Q: The target is a glutaredoxin from Alphaproteobacteria, with this sequence: MTDIKTAIKDLITTNDVVVYMRGTPNAPRCGFSATVVEIMKRVGAPYTAVNADENHDHWEALAEINDWPTMPQIFVKGEFIGGCDILREMYQSGELEQLLHDKGVTHTHGGHDHGHGGGCCGGH

The starting binder is this nanobody: EVQLVESGGGLVQAGGSLRLFCAASGFTVSTNAVAWLRQAPGKRREWVALIYGDEPEFYAKSVKDRFTISRDNAKNTVSLQMNSLKPEDTAIYFCAKLSSSKRRPTISWGQGTQVTVSS

A: Every structure and binding outcome here is predicted by modelling, not measured.

Q: True or false: relative to the starting design, E55D/K102N/P105V would favor binding.

A: False; predicted binding is about the same, so the starting design remains the current lead. The mutations shorten an acidic side chain in CDR2 and remove a positive charge and a rigid proline from CDR3. Neither design settles convincingly on the target, so no contacts can be assigned.

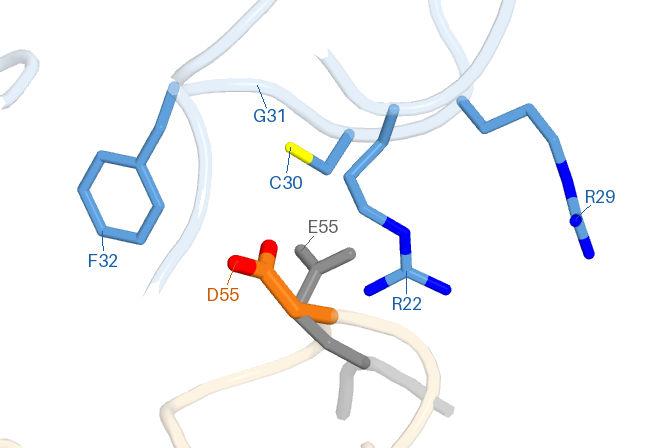
E55D near target R22, C30 and F32, with the old side chain gray, the new one orange and target residues blue. In every panel, a dashed line is a polar contact in that particular model; the text goes by what most predictions agree on, which may be fewer bonds.

Q: How does E57L affect the thermodynamic favorability of binding?

A: It is predicted to go down, and binder E57 stays. Leucine replaces a charged CDR2 side chain with a hydrophobic one, but the binder's placement is still too uncertain to explain the loss.

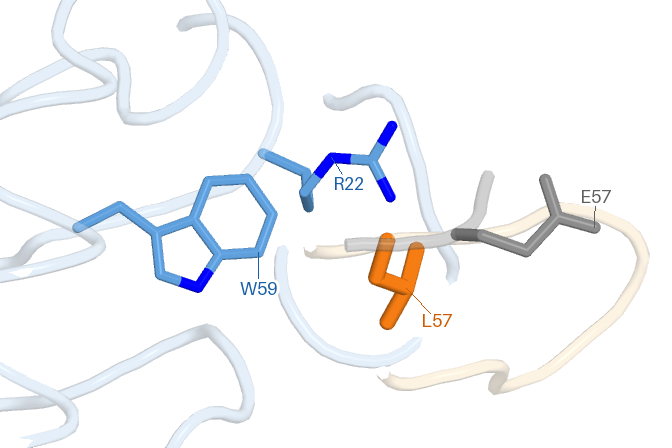
E57L with target R22 and W59.

Q: Any binding benefit from R103F?

A: No predicted benefit, no harm. Trading a positive charge in CDR3 for an aromatic ring still gives no dependable picture of the complex, and the arginine is retained.

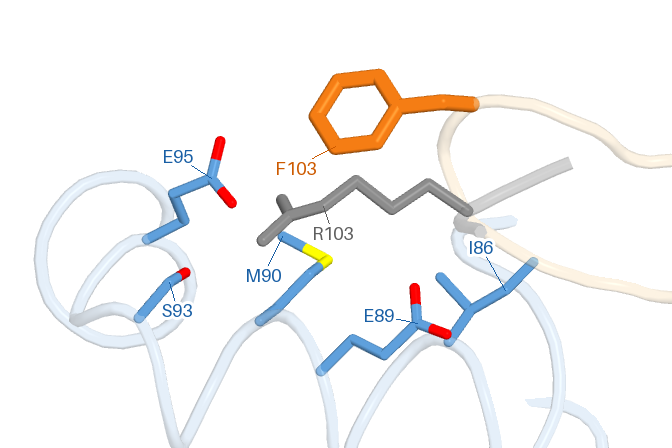
R103F with target I86, E89 and M90.

Q: Should L98W/S100K/R103K be considered a downgrade from the current lead?

A: Yes, a predicted downgrade, and it is dropped. CDR3 gains a bulky ring and an extra positive charge, and swaps one basic residue for another. With no reliable contacts and all three changed together, none can be singled out.

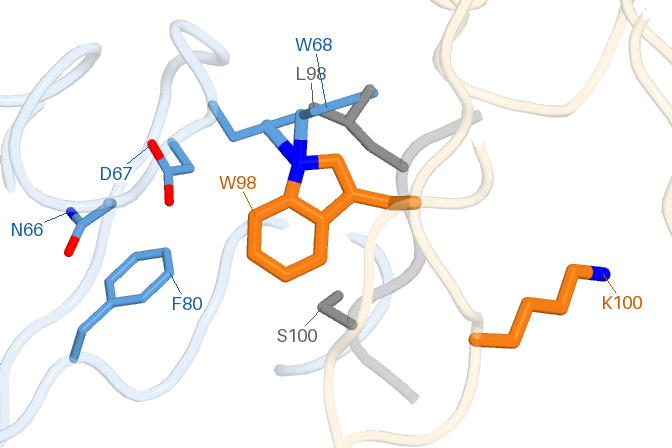
L98W and S100K with target D67, W68 and F80, the old binder laid onto the new pose.

Q: Is the P56W/F58W/S101R variant worse at binding than the current lead?

A: Yes, it is predicted to be worse, so the starting design stands. Two tryptophans in CDR2 and an arginine in CDR3 offer more surface to bury, yet the binder still finds no well-defined position.

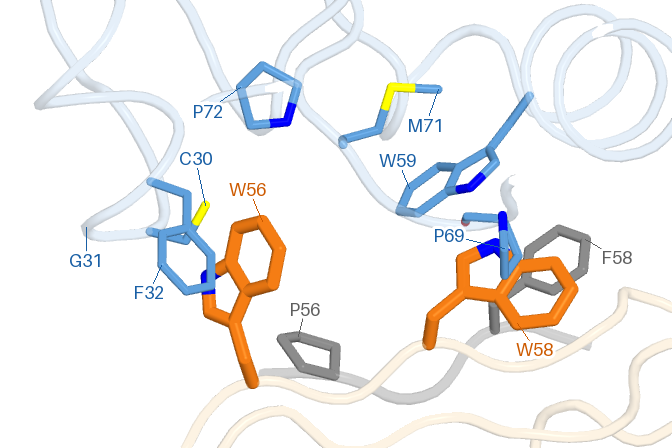
P56W and F58W with target F32, W59, P69 and M71.

Q: True or false: L50K would favor binding.

A: False; it is expected to disfavor binding, and binder L50 stays. Lysine puts a charge at a hydrophobic CDR2 position, which could be costly if buried, though the modelled complex is too uncertain to show that.

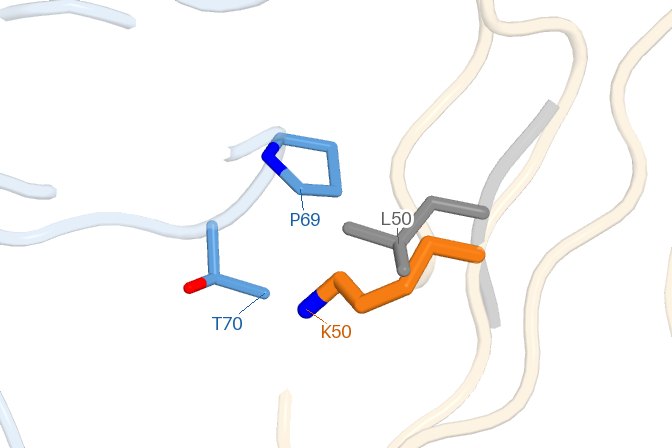
L50K with target P69 and T70.

Q: What happens to the favorability of binding with S99D/P105R/T106S?

A: It goes up sharply in the prediction, and this variant becomes the current lead. The binder now has a credible placement, with R105 of CDR3 lying against target W68 and F80, while binder D99 and S106 just graze W68. Arginine's flat, charged tip suits aromatic rings, and losing proline may free the loop's backbone. The gain still belongs to the three mutations together.

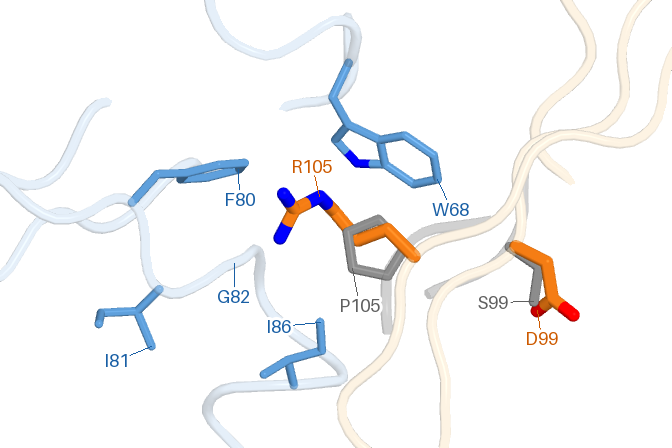
P105R and S99D with target W68, F80 and I86.

Q: Does A33F bring any binding benefit?

A: Yes, a predicted benefit, and it is carried forward. Alanine in CDR1 hardly reaches target T70, whereas phenylalanine rests against both T70 and F32 of the target. The ring probably fills space that a methyl group leaves empty.

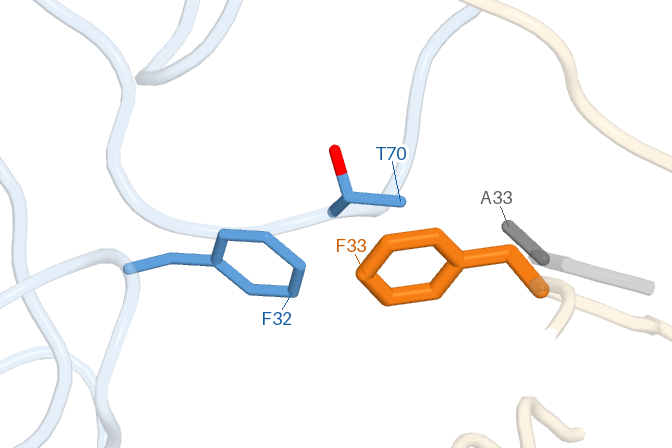
A33F with target F32 and T70.

Q: Would R105F count as a downgrade from the current lead?

A: No, it is modelled as essentially a lateral move, so binder R105 stays. In the current lead, the arginine contacts target W68, F80 and I86. Phenylalanine keeps these and adds target G82, while binder S100 comes against W68. This suggests that a broad side chain serves here with or without a charge.

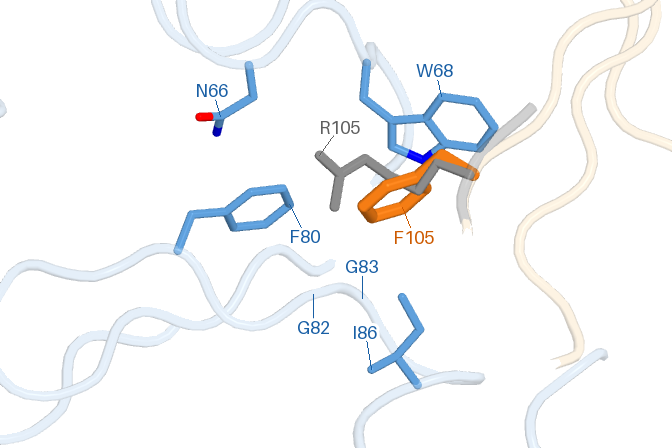
R105F with target W68, F80, G82 and I86.

Q: Does E55L/R105W/S106Q bind worse than the current lead?

A: Yes, far worse by prediction, and it is discarded. Beforehand, binder E55 rests on target C30, binder R105 on target W68, F80 and I86, and binder S106 brushes W68. Afterwards, the binder can no longer be placed reliably. Losing the CDR2 acid or crowding CDR3 could be responsible, but the effects cannot be separated.

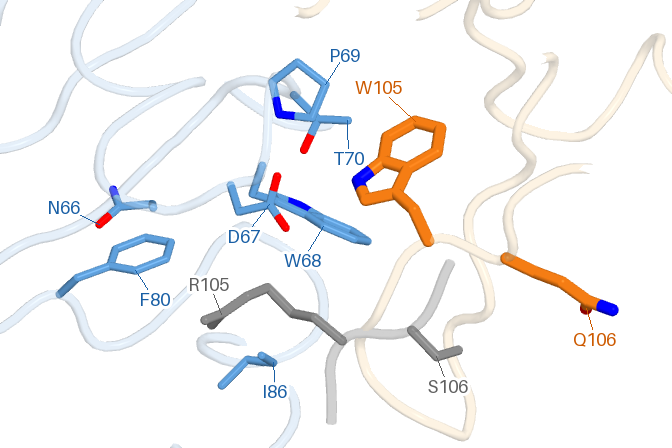
R105W and S106Q with target W68, F80 and I86, the variant laid onto the earlier design's pose.

Q: True or false: relative to the current lead, K102G would favor binding.

A: True, by a large predicted margin, making this the current lead. The CDR3 lysine hydrogen-bonds to target E89 through its backbone, while glycine only skims target W68, F80 and G83.

Elsewhere, binder L98 now meets target T70, and the backbone of binder D99 hydrogen-bonds to that threonine. In exchange, binder W47 loses its hydrogen bond to the target A63 backbone, binder L50 leaves target P69, and binder R103 loses its backbone bond to target E89. Binder E46 also approaches the like-charged target E60. Glycine's small size and flexibility may let the loop seat well enough to outweigh these costs.

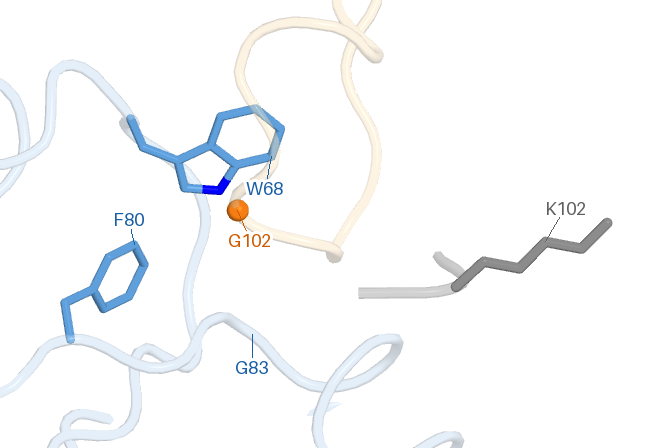
K102G with target W68, F80 and G83, the old binder laid onto the new pose.

Q: How is the favorability of binding affected by S100N?

A: It is computed to go down, so the serine stays. Both residues at this CDR3 position touch target F32 and form backbone-to-backbone hydrogen bonds with target C84 and D85. Serine's hydroxyl also bonds to the C84 backbone. Asparagine reaches the target M71 backbone instead, and adds a bond from its own backbone to D85.

The binder gains packing against target W68, P69 and I86, but the backbones of binder P56 and D99 lose their bonds to target R22 and T70, respectively. The longer side chain may disturb a fit that suits serine.

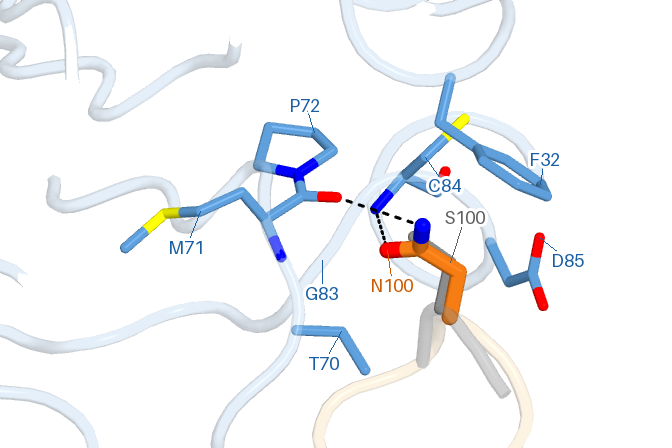
S100N with target F32, M71, C84 and D85.

Q: Is there any binding benefit from F33M?

A: None. It is a large predicted liability, and binder F33 is kept. Methionine touches the same target residues, F32 and T70, while binder S100 gains a backbone hydrogen bond to target D85 and binder S101 meets target I86. The contacts therefore do not explain the loss. Possibly a rigid ring fits beside target F32 better than a flexible chain does.

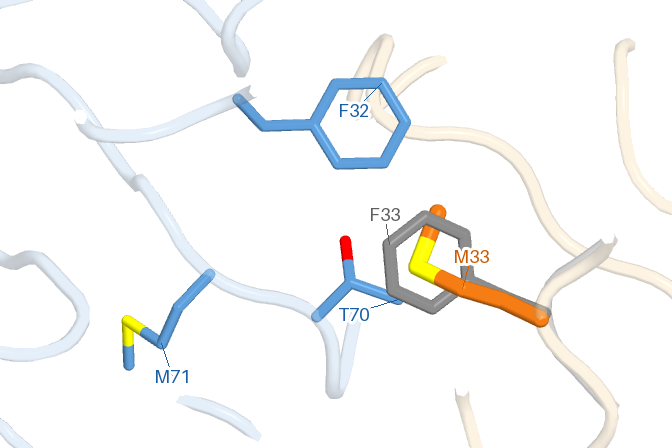
F33M with target F32, T70 and M71.

Q: Should R104L be regarded as a downgrade?

A: Yes, a severe one in the prediction, and it is not adopted. This CDR3 arginine lies against target D67 and forms a salt bridge with it. Leucine cannot pair with an acid, and the variant has no trustworthy placement, which suggests that the charge pair helps anchor the binder.

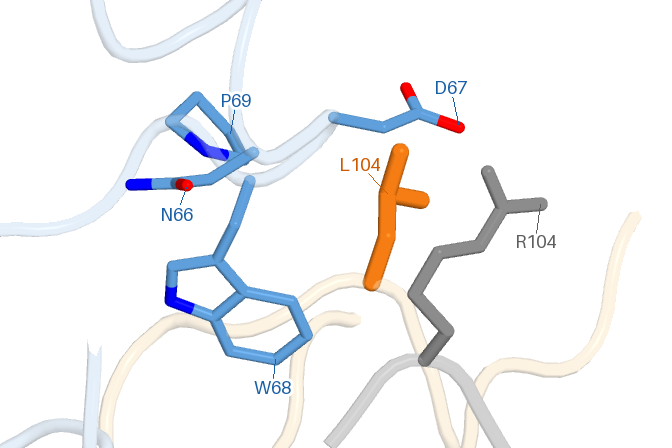
R104L with target D67 and W68, the variant laid onto the earlier design's pose.

Q: Is R103G worse at binding the target than the current lead?

A: Yes, it is expected to be much worse, so binder R103 stays. The arginine leans on target I86 and forms a salt bridge with target E89, whereas glycine offers only a backbone hydrogen bond to E89. Binder R45 also loses its salt bridge with target D67, and binder L98 leaves target T70. New contacts from binder W47, L50 and S100 do not compensate. Since R103F is neutral in the starting design, the arginine's value probably depends on the loop being seated.

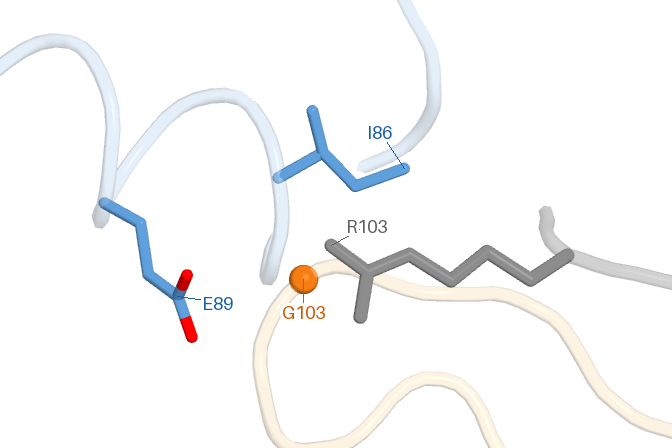
R103G with target I86 and E89, the old binder laid onto the new pose.

Q: True or false: G102R would favor binding.

A: False; it is predicted to disfavor binding strongly, and glycine stays. Glycine's light contact with target W68, F80 and G83 gives way to a backbone hydrogen bond to target E89, as with lysine, and the binder shifts. Binder R103 gains a salt bridge with target E95, and binder L50 and R105 gain packing, but framework residues R45 and W47 lose their polar bonds to target D67. A long, basic side chain here seems to prevent the fit that glycine allows.

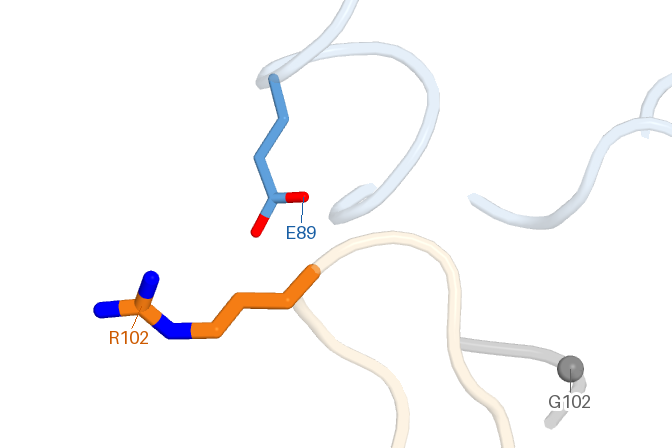
G102R with target E89, the old binder laid onto the new pose.

Q: Which design comes out best overall?

A: The one carrying A33F/S99D/K102G/P105R/T106S, which has a confidently modelled interface and far better predicted binding than the start. Its sequence is: EVQLVESGGGLVQAGGSLRLFCAASGFTVSTNFVAWLRQAPGKRREWVALIYGDEPEFYAKSVKDRFTISRDNAKNTVSLQMNSLKPEDTAIYFCAKLDSSGRRRSISWGQGTQVTVSS

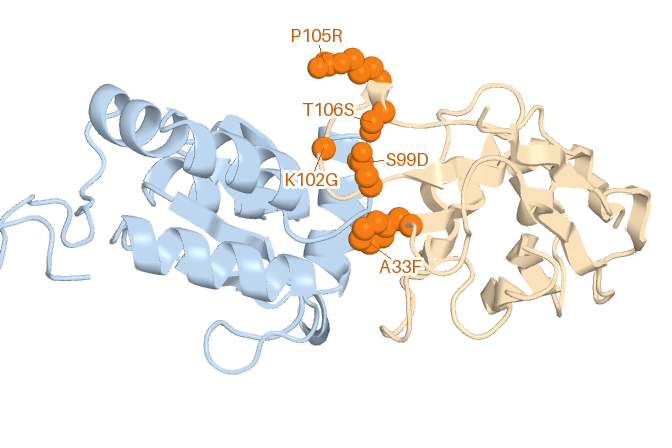
The whole final complex, with the target pale blue, the binder pale orange and side chains that differ from the start as orange spheres.

Q: What does this target want from a binder?

A: The predictions favor a hydrophobic center with charge pairs around it. Binder position 33 does best with an aromatic ring against target F32 and T70, supported by binder Y52 and L50. Binder L98 and I107 cover target W68, and binder F58 lies on target H56, W59 and E60.

Arginines are favored at binder positions 103 and 104, facing target E89 and D67. Binder R45 and W47 also hold D67, and binder E55 pairs with target R22. In CDR3, small residues are preferred at 100 and 102: serine to bond with the target backbone, and glycine apparently to let the loop settle. Binder D99, R105 and S106 are favored as a group, although only D99 makes notable contacts in the final model.

The predictions argue against alanine or methionine at binder position 33, asparagine at 100, long basic residues at 102, and stripping the charge from 103 or 104. They also caution against adding contacts for their own sake, since several variants gain some and still fare worse.